The target is a DUF2622 domain-containing protein from Devosia chinhatensis.

Target sequence: MHRHTVRIVLYEATMPDYLTLYAEAERLGFTDVIVADDGRLYKMPPGEYDIVSPLNAFAVRELAQMAASATGRNNAVLVTEAGIRTWFNLLPLN

Starting nanobody, numbered sequentially along the chain: QVQLVESGGGLVQAGGTLKLSCAASGSISSFHWMAWYRQAPGKQRELVASITLDGSTYYADSVKGRFTISKDNAENTLYLRMNSLKPEDTAVYYCKARRIRRSLATDYWGQGTQVTVSS

Predicted complex (target, then binder):
């Protein structure tokens, strides 16, 4: 199993476009939540997603491009296979 | 609806070893986080060890180096191997699993298994 952090940027986008992106990303297995080691949940920064799968970074990028393309907007996608992640002041979730 | 059932508890002498199992009625490959908690009489339930979907582990300081958490996705089972047991490890041990969908967490708990460590 691999963990990837994914950044998706939509250019000249409106709120409906971001809602479409979020719905498509979720359908493809992405989440907008990070799970801490102690089980606490935090909201990822806007436009950032988490995915845990057997896929490599190349395949994960293709999935993210599918989600972004569903909006019809010009976009950019960055995929990073995640090692140690740390954060400050992310929104806690229950 | 997923059910979690713990087993493997019992009475053991100090210094002994036990292996706890938590069998899930469904696939554990969908849980983002699984854990063992314990609750001694008169105390609050505390996190003992956890494992994420990608295999990262956490241990409470009181058990680090003595306990090992693991899971088997094919058998849908979470494990806790407890070595060098001490009387203070006496507690009911609970399995917990957490699934996340669209920023919502759903938690599942087992019924618990008793571990008693005699001196």
């Amino acid at each position: 199993m691999h963990r990837h952090t994914v950044r998706i940027v939509l250019y000249e986008a409106t709120m409906p476009d971001y809602l479409t992106l979020y719905a498509e990303a979720e359908r493809l297995g992405f989440t907008d939540v990070i799970v801490a080691d102690d089980g606490r949940l935090y909201k990822m920064p806007p436009g950032e997603y988490d995915i845990v799968s057997p896929l490599n970074a190349f395949a994960v990028r293709e999935l993210a491009q599918m989600a972004a393309s569903a909006t019809g907007r010009n976009n950019a996608v960055l995929v990073t296979e995640a090692g140690i992640r740390t954060w400050f002041n992310l929104l806690p979730l229950n | 609806q997923v059910q979690l059932v713990e087993s493997g508890g019992g009475l053991v002498q100090a210094g002994g070893t036990l292996k706890l199992s938590c069998a899930a009625s469904g696939s554990i490959s969908s849980f983002h986080w699984m854990a063992w908690y314990r609750q001694a009489p008169g105390k609050q339930r505390e996190l003992v060890a956890s494992i994420t979907l990608d295999g990262s582990t956490y241990y409470a300081d009181s058990v680090k180096g003595r306990f090992t958490i693991s899971k088997d996705n094919a058998e849908n089972t979470l494990y806790l191997r407890m070595n060098s047991l001490k009387p203070e490890d006496t507690a009911v041990y609970y399995c917990k699993a957490r699934r996340i969908r669209r920023s919502l967490a759903t938690d599942y708990w087992g019924q618990g298994t008793q571990v008693t460590v005699s001196s």

Every structure and binding outcome here is predicted by computation, and none has been measured.

The first step puts glutamine in place of the binder's Trp33, in CDR1, and under this change predicted binding is far worse. The tryptophan rests against target Val35, Asp38 and Gly39 and hydrogen-bonds to the backbone of Asp37. With glutamine, the binder cannot be placed reliably. Glutamine can also donate a hydrogen bond, so the broad ring is probably what is missed. The starting design remains the current lead.

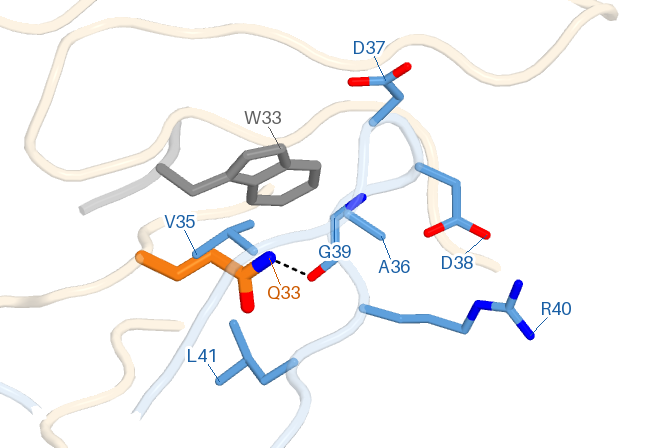
Glutamine (orange) in place of binder Trp33 (gray), with target residues in blue, including Val35, Asp37, Asp38 and Gly39. These views use one predicted model apiece and draw its polar contacts as dashes; a bond that most other predictions lack is treated as absent in the text.

Computed for threonine in place of Ser50, in the binder's CDR2: much weaker binding. The serine hydrogen-bonds to the backbone of target Asp37, whereas the variant yields no dependable complex. Threonine keeps the hydroxyl, which suggests that its extra methyl group crowds the site or turns the hydroxyl away. Serine stays.

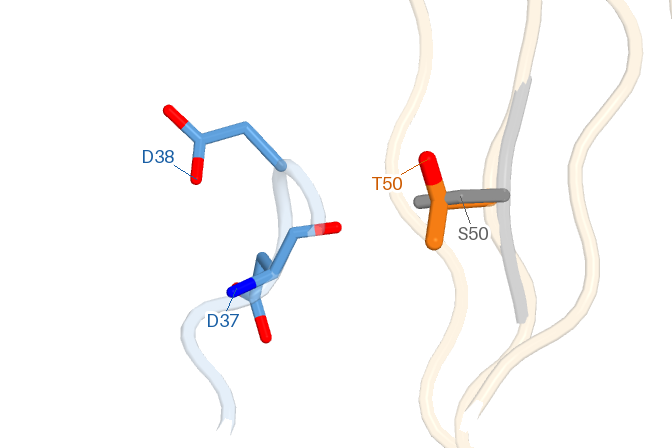
Threonine in place of Ser50, overlaid on the earlier design's pose beside target Asp37 and Asp38.

Tyrosine in place of Ile100, in the binder's CDR3, is evaluated next, and the prediction is strongly unfavorable. Isoleucine lies on a hydrophobic patch formed by target Val33, Val35 and Leu41, a natural match for an aliphatic side chain. The tyrosine variant has no trustworthy placement, perhaps because the ring is too large, and it is dropped.

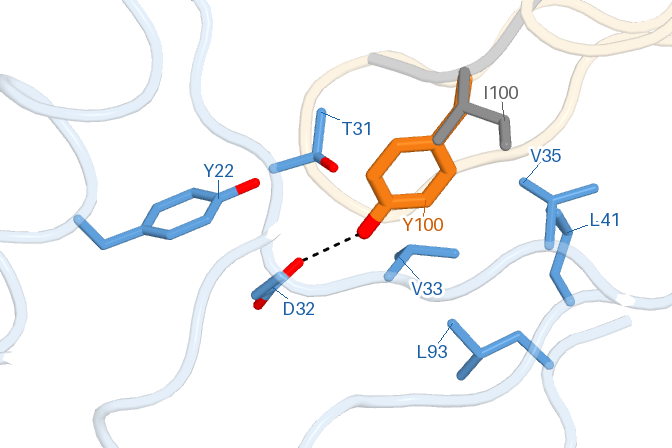
Tyrosine in place of Ile100, near target Val33, Val35 and Leu41.

With phenylalanine in place of Arg102, also in CDR3, predicted binding is better. Arginine touches only target Glu26, to which its backbone also hydrogen-bonds. Phenylalanine keeps both interactions and reaches target Tyr22, Ala25, Phe30, Thr31, Asp32 and Tyr49. Elsewhere, binder Ser103 gains a backbone hydrogen bond to target Asp32, while binder Leu53 leaves target Met1. This partly aromatic pocket appears to suit a nonpolar group better than a charged one, and the variant becomes the current lead.

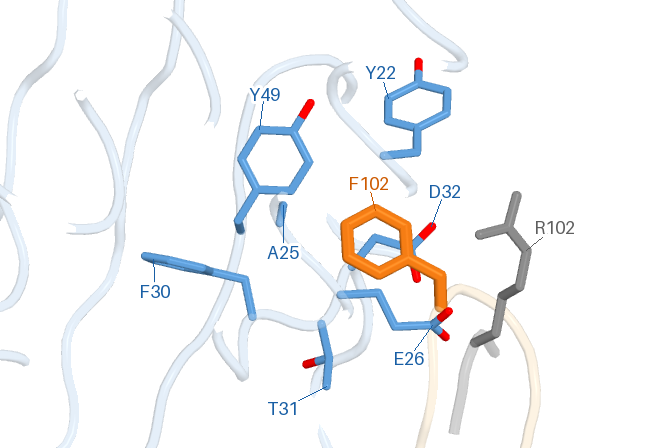
Phenylalanine in place of Arg102, among target Tyr22, Glu26, Phe30 and Tyr49.

For proline in place of Ala105, further along CDR3, the computation gives weaker binding. Alanine only grazes target Leu41. Proline settles against it, and binder His32 picks up target Thr31, so the contacts do not explain the decline. Proline's rigid backbone may strain the loop. Alanine is retained.

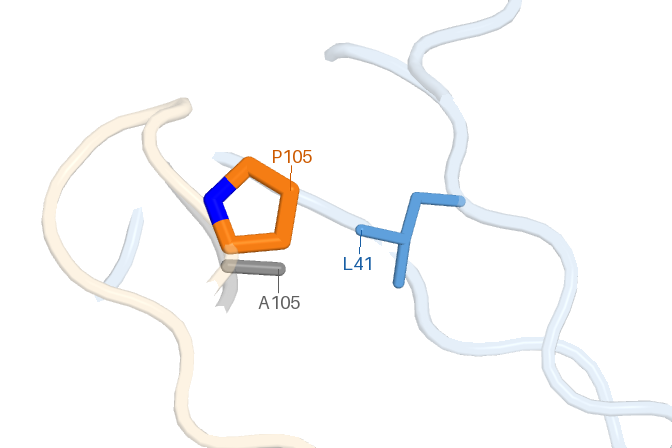
Proline in place of Ala105, beside target Leu41.

The next step combines isoleucine in place of Thr52 in CDR2 with valine in place of Arg101 and proline in place of Ala105 in CDR3, and the computed call is strongly unfavorable. All three original residues touch lightly: Thr52 at target Arg3 and Asp37, Arg101 at target Glu26, Asp32 and Val33, and Ala105 at target Leu41. No reliable complex emerges. Proline is already unfavorable alone, but the larger loss cannot be assigned to any one change, and all are discarded.

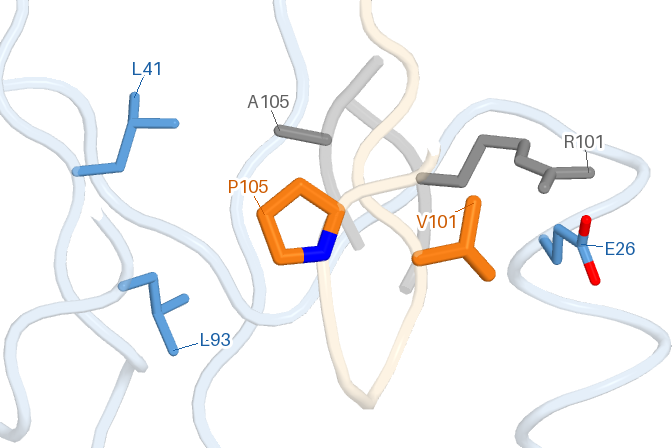
Valine in place of Arg101 and proline in place of Ala105, with target Glu26, Leu41 and Leu93.

With arginine in place of the binder's Trp33, modelled binding is far worse. A positive charge might seem a good partner for target Asp37 and Asp38, yet the variant finds no convincing position on the target. Like glutamine, arginine offers hydrogen bond donors without the indole surface that covers target Val35, Asp38 and Gly39, which strengthens the case for keeping the ring.

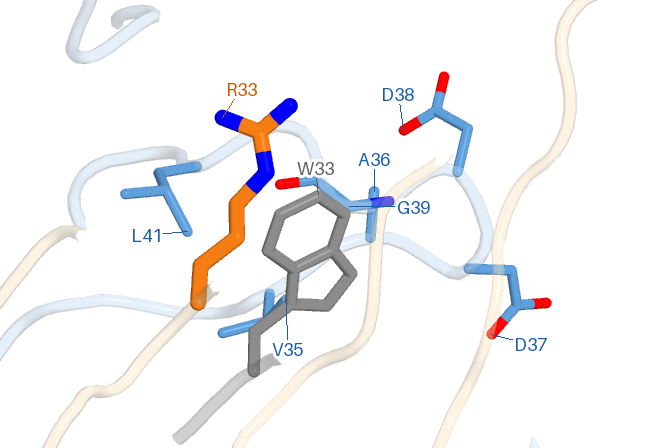
Arginine in place of Trp33, near target Val35, Asp37, Asp38 and Gly39.

Computed for leucine in place of Phe31 in CDR1, together with glutamine in place of Leu53 and serine in place of Tyr58 in CDR2: tighter binding. Position 31 has no lasting contact before or after, position 53 still meets target Val52, and position 58 still meets target Asp37. The new contacts lie elsewhere: binder His32 with target Thr31, binder Asp54 with target Val52, and a hydrogen bond from binder Arg98 to the backbone of target Asn94. The loops may sit a little differently, though no single change can be credited. All three enter the current lead.

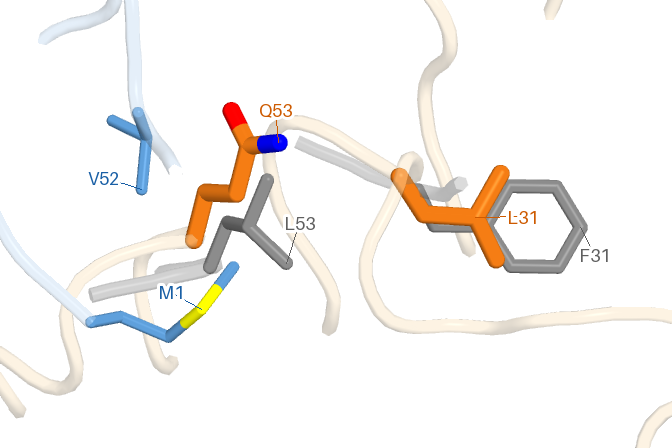
Glutamine in place of Leu53 and leucine in place of Phe31, with target Met1 and Val52.

Tyrosine in place of Ser103, in CDR3, is assessed, and the prediction is neutral. In the current lead this serine only brushes target Asp32, and tyrosine makes no persistent contact. Apparently little is lost or gained, and serine remains.

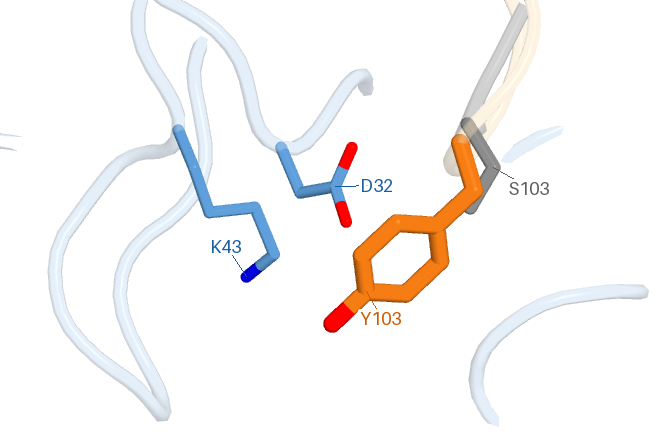
Tyrosine in place of Ser103, with target Asp32 and Lys43.

With serine in place of Arg98, near the start of CDR3, binding is expected to be far worse. Arginine hydrogen-bonds to the backbones of target Gly39 and Asn94 and lies against Leu41. The serine variant cannot be positioned with confidence and is set aside. Serine is probably too short to reach, but this step cannot tell us whether the bonds or the packing matter more.

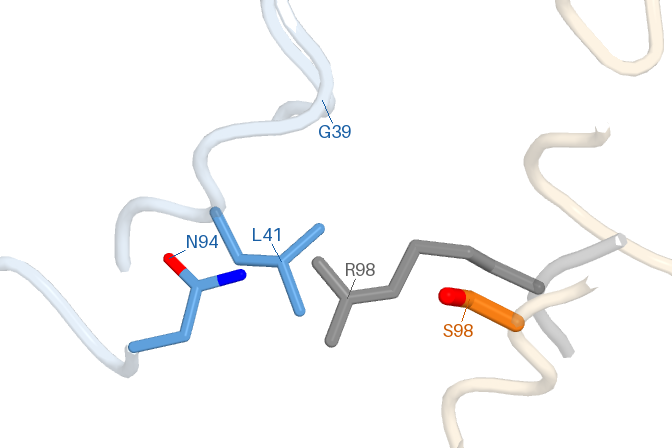
Serine in place of Arg98, with target Gly39, Leu41 and Asn94.

For threonine in place of Asp54 in CDR2, with phenylalanine in place of Ile100 and tyrosine in place of Phe102 in CDR3, the computed result is much weaker binding. The changes remove the charge that pairs with target Arg3, bring a ring to the patch around target Val33, and add a hydroxyl to the residue in the pocket by target Tyr22. Any of these could hurt, and there is no dependable structure to consult. None is kept.

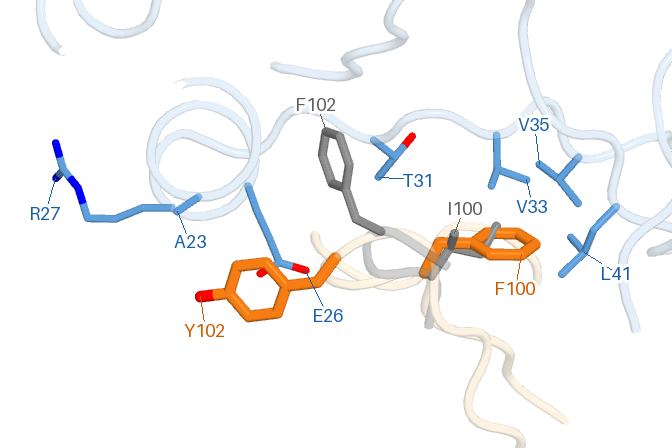
Tyrosine in place of Phe102 and phenylalanine in place of Ile100, overlaid on the earlier design's pose near target Glu26, Val33, Val35 and Leu41.

Glycine in place of the binder's Asp54 is evaluated alone, and the predicted effect is strongly unfavorable. Aspartate forms a salt bridge with target Arg3 and presses against both Arg3 and Val52. Glycine retains only a faint touch on Val52, and binder Arg98 loses its bond to target Asn94. The missing charge pair is the likeliest cause, although a more flexible loop could contribute. Aspartate stays.

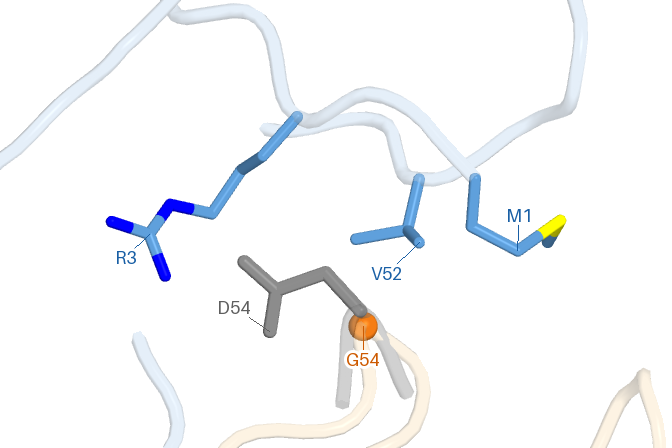
Glycine in place of Asp54, with target Met1, Arg3 and Val52.

With isoleucine in place of the binder's Arg98, predicted binding is better. Arginine's hydrogen bonds to the target backbone disappear, but isoleucine fits against target Gly39 and Leu41, and binder Trp33 gains a hydrogen bond to the backbone of target Ala36. Read alongside the serine result, this suggests that position 98 needs nonpolar bulk more than it needs those bonds. Ile98 joins the current lead.

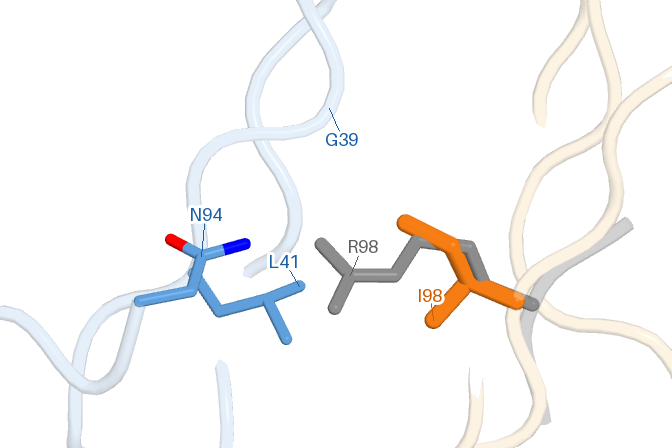
Isoleucine in place of Arg98, with target Gly39, Leu41 and Asn94.

Computed for tyrosine in place of the binder's Ile100, now in this newer background: much weaker binding. Tyrosine touches the same target residues as isoleucine, namely Thr31, Val33 and Leu41. However, binder Phe102 loses its backbone hydrogen bond to target Glu26, and binder Ser103 loses a bond it makes to target Lys43 in the current lead. The ring seems to fit only by displacing the neighboring stretch of CDR3. Isoleucine is retained.

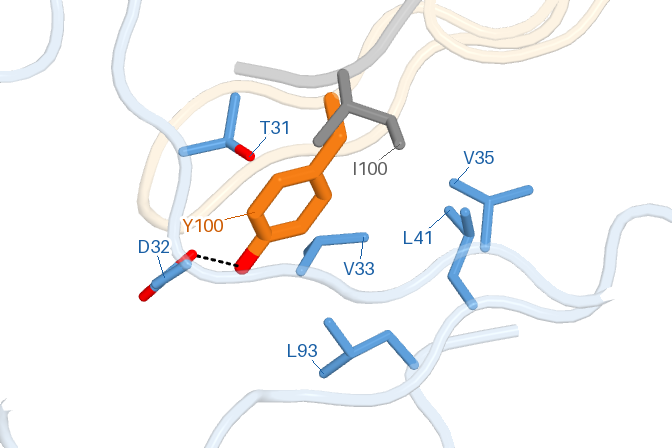
Tyrosine in place of Ile100, near target Thr31, Val33 and Leu41.

Leucine in place of the binder's Phe102 is evaluated, and the computed call is favorable. Leucine keeps target Tyr22, Glu26, Asp32 and Tyr49 while giving up Ala25, Phe30 and Thr31. Its backbone now bonds to the backbone of Asp32 instead of to Glu26, and binder Arg101 comes to rest on Glu26. Binder Trp33 loses its bond to target Ala36, and binder Ser103 loses its backbone bond to target Asp32 and its bond to Lys43. The smaller side chain may let the loop seat more comfortably despite these losses. Leu102 is carried forward.

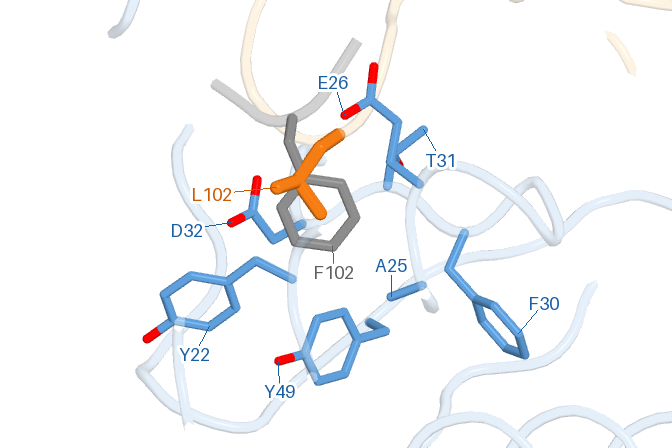
Leucine in place of Phe102, among target Tyr22, Glu26, Asp32 and Tyr49.

With leucine in place of the binder's Ile98, modelled binding is far worse. Isoleucine sits against target Leu41, whereas leucine merely skims Gly39 and Leu41. Binder Ser103 regains its bonds to target Asp32 and Lys43, but the backbone pairing of binder Leu102 with Asp32 is lost. Since the two side chains are isomers, the position of the branch probably matters here. Ile98 stays.

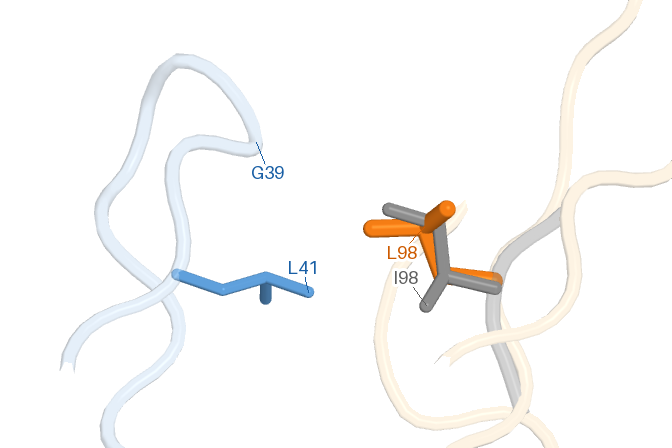
Leucine in place of Ile98, beside target Gly39 and Leu41.

For isoleucine in place of the binder's Leu102, the computation gives much weaker binding. Isoleucine adds contacts with target Ala25 and Thr31, binder Ile100 regains target Val35 and Leu41, and binder Trp33 again bonds to target Ala36. Yet the backbone bond at position 102 reverts from target Asp32 to Glu26, binder Arg101 loses a salt bridge with Glu26, and binder Ser103 loses a hydrogen bond to Asp32. Branching next to the backbone may upset this polar network, at a cost that extra packing does not repay. Leucine remains.

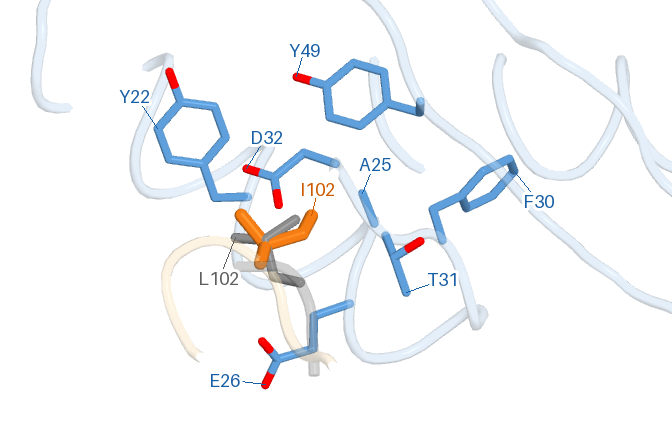
Isoleucine in place of Leu102, among target Tyr22, Glu26, Asp32 and Tyr49.

Threonine in place of the binder's Ser103 is assessed, and the predicted effect is neutral. Both residues carry a hydroxyl, and both hydrogen-bond to target Asp32. Threonine also leans on target Lys43, without evident benefit, so the current lead is unchanged.

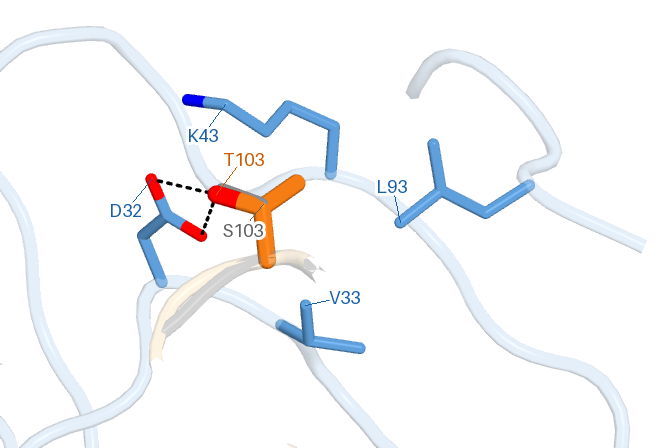
Threonine in place of Ser103, with target Asp32, Val33, Lys43 and Leu93.

With glycine in place of the binder's Ser103, predicted binding is far worse. The hydrogen bond to target Asp32 vanishes, leaving only glancing contact with Asp32, Val33 and Leu93, and binder Leu102 loses both its packing and its backbone bond with Asp32. Because tyrosine is tolerated here in an earlier background, glycine's flexibility may matter as much as the missing bond. The change is not kept.

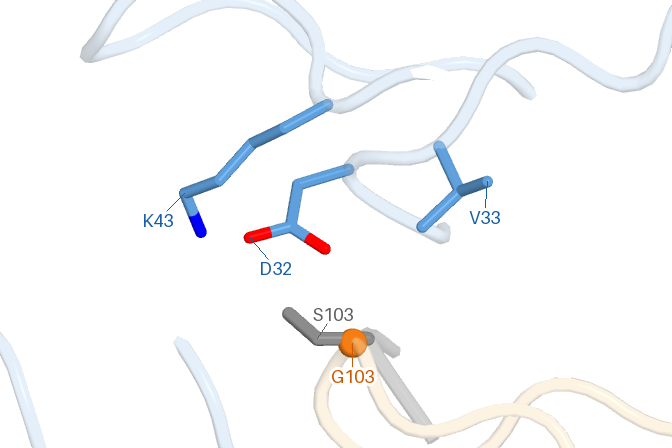
Glycine in place of Ser103, with target Asp32, Val33 and Lys43.

The best design overall carries leucine in place of Phe31, glutamine in place of Leu53, serine in place of Tyr58, isoleucine in place of Arg98 and leucine in place of Arg102. It is predicted to bind far better than the starting nanobody, and its interface is modelled with confidence.

Final sequence: QVQLVESGGGLVQAGGTLKLSCAASGSISSLHWMAWYRQAPGKQRELVASITQDGSTSYADSVKGRFTISKDNAENTLYLRMNSLKPEDTAVYYCKAIRIRLSLATDYWGQGTQVTVSS

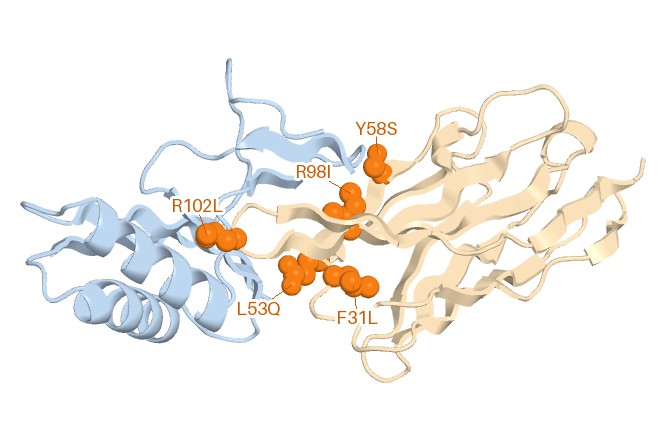
The whole final complex, with the target pale blue, the binder pale orange and the side chains that differ from the start as orange spheres.

Against this target, the predictions favor a binder that holds the loop around target Asp37 with tryptophan at position 33 and serine at 50, both bonding to its backbone, and that meets target Arg3 with aspartate at 54. In CDR3 they favor aliphatic side chains of particular shapes: isoleucine at 98 against target Leu41, isoleucine at 100 against target Thr31 and Val33, and leucine at 102 by target Tyr22 and Tyr49. Polar interactions accompany that packing, with binder Arg101 paired to target Glu26, and both the backbone of position 102 and a serine or threonine at 103 bonded to target Asp32.

In the binder, the predictions disfavor flexible polar replacements at 33, threonine at 50, glycine at 54 or 103, serine at 98, tyrosine at 100 and proline at 105. They also caution against treating leucine and isoleucine as interchangeable at 98 or 102, and against adding contacts at the expense of the hydrogen bonds that appear to hold CDR3 in place.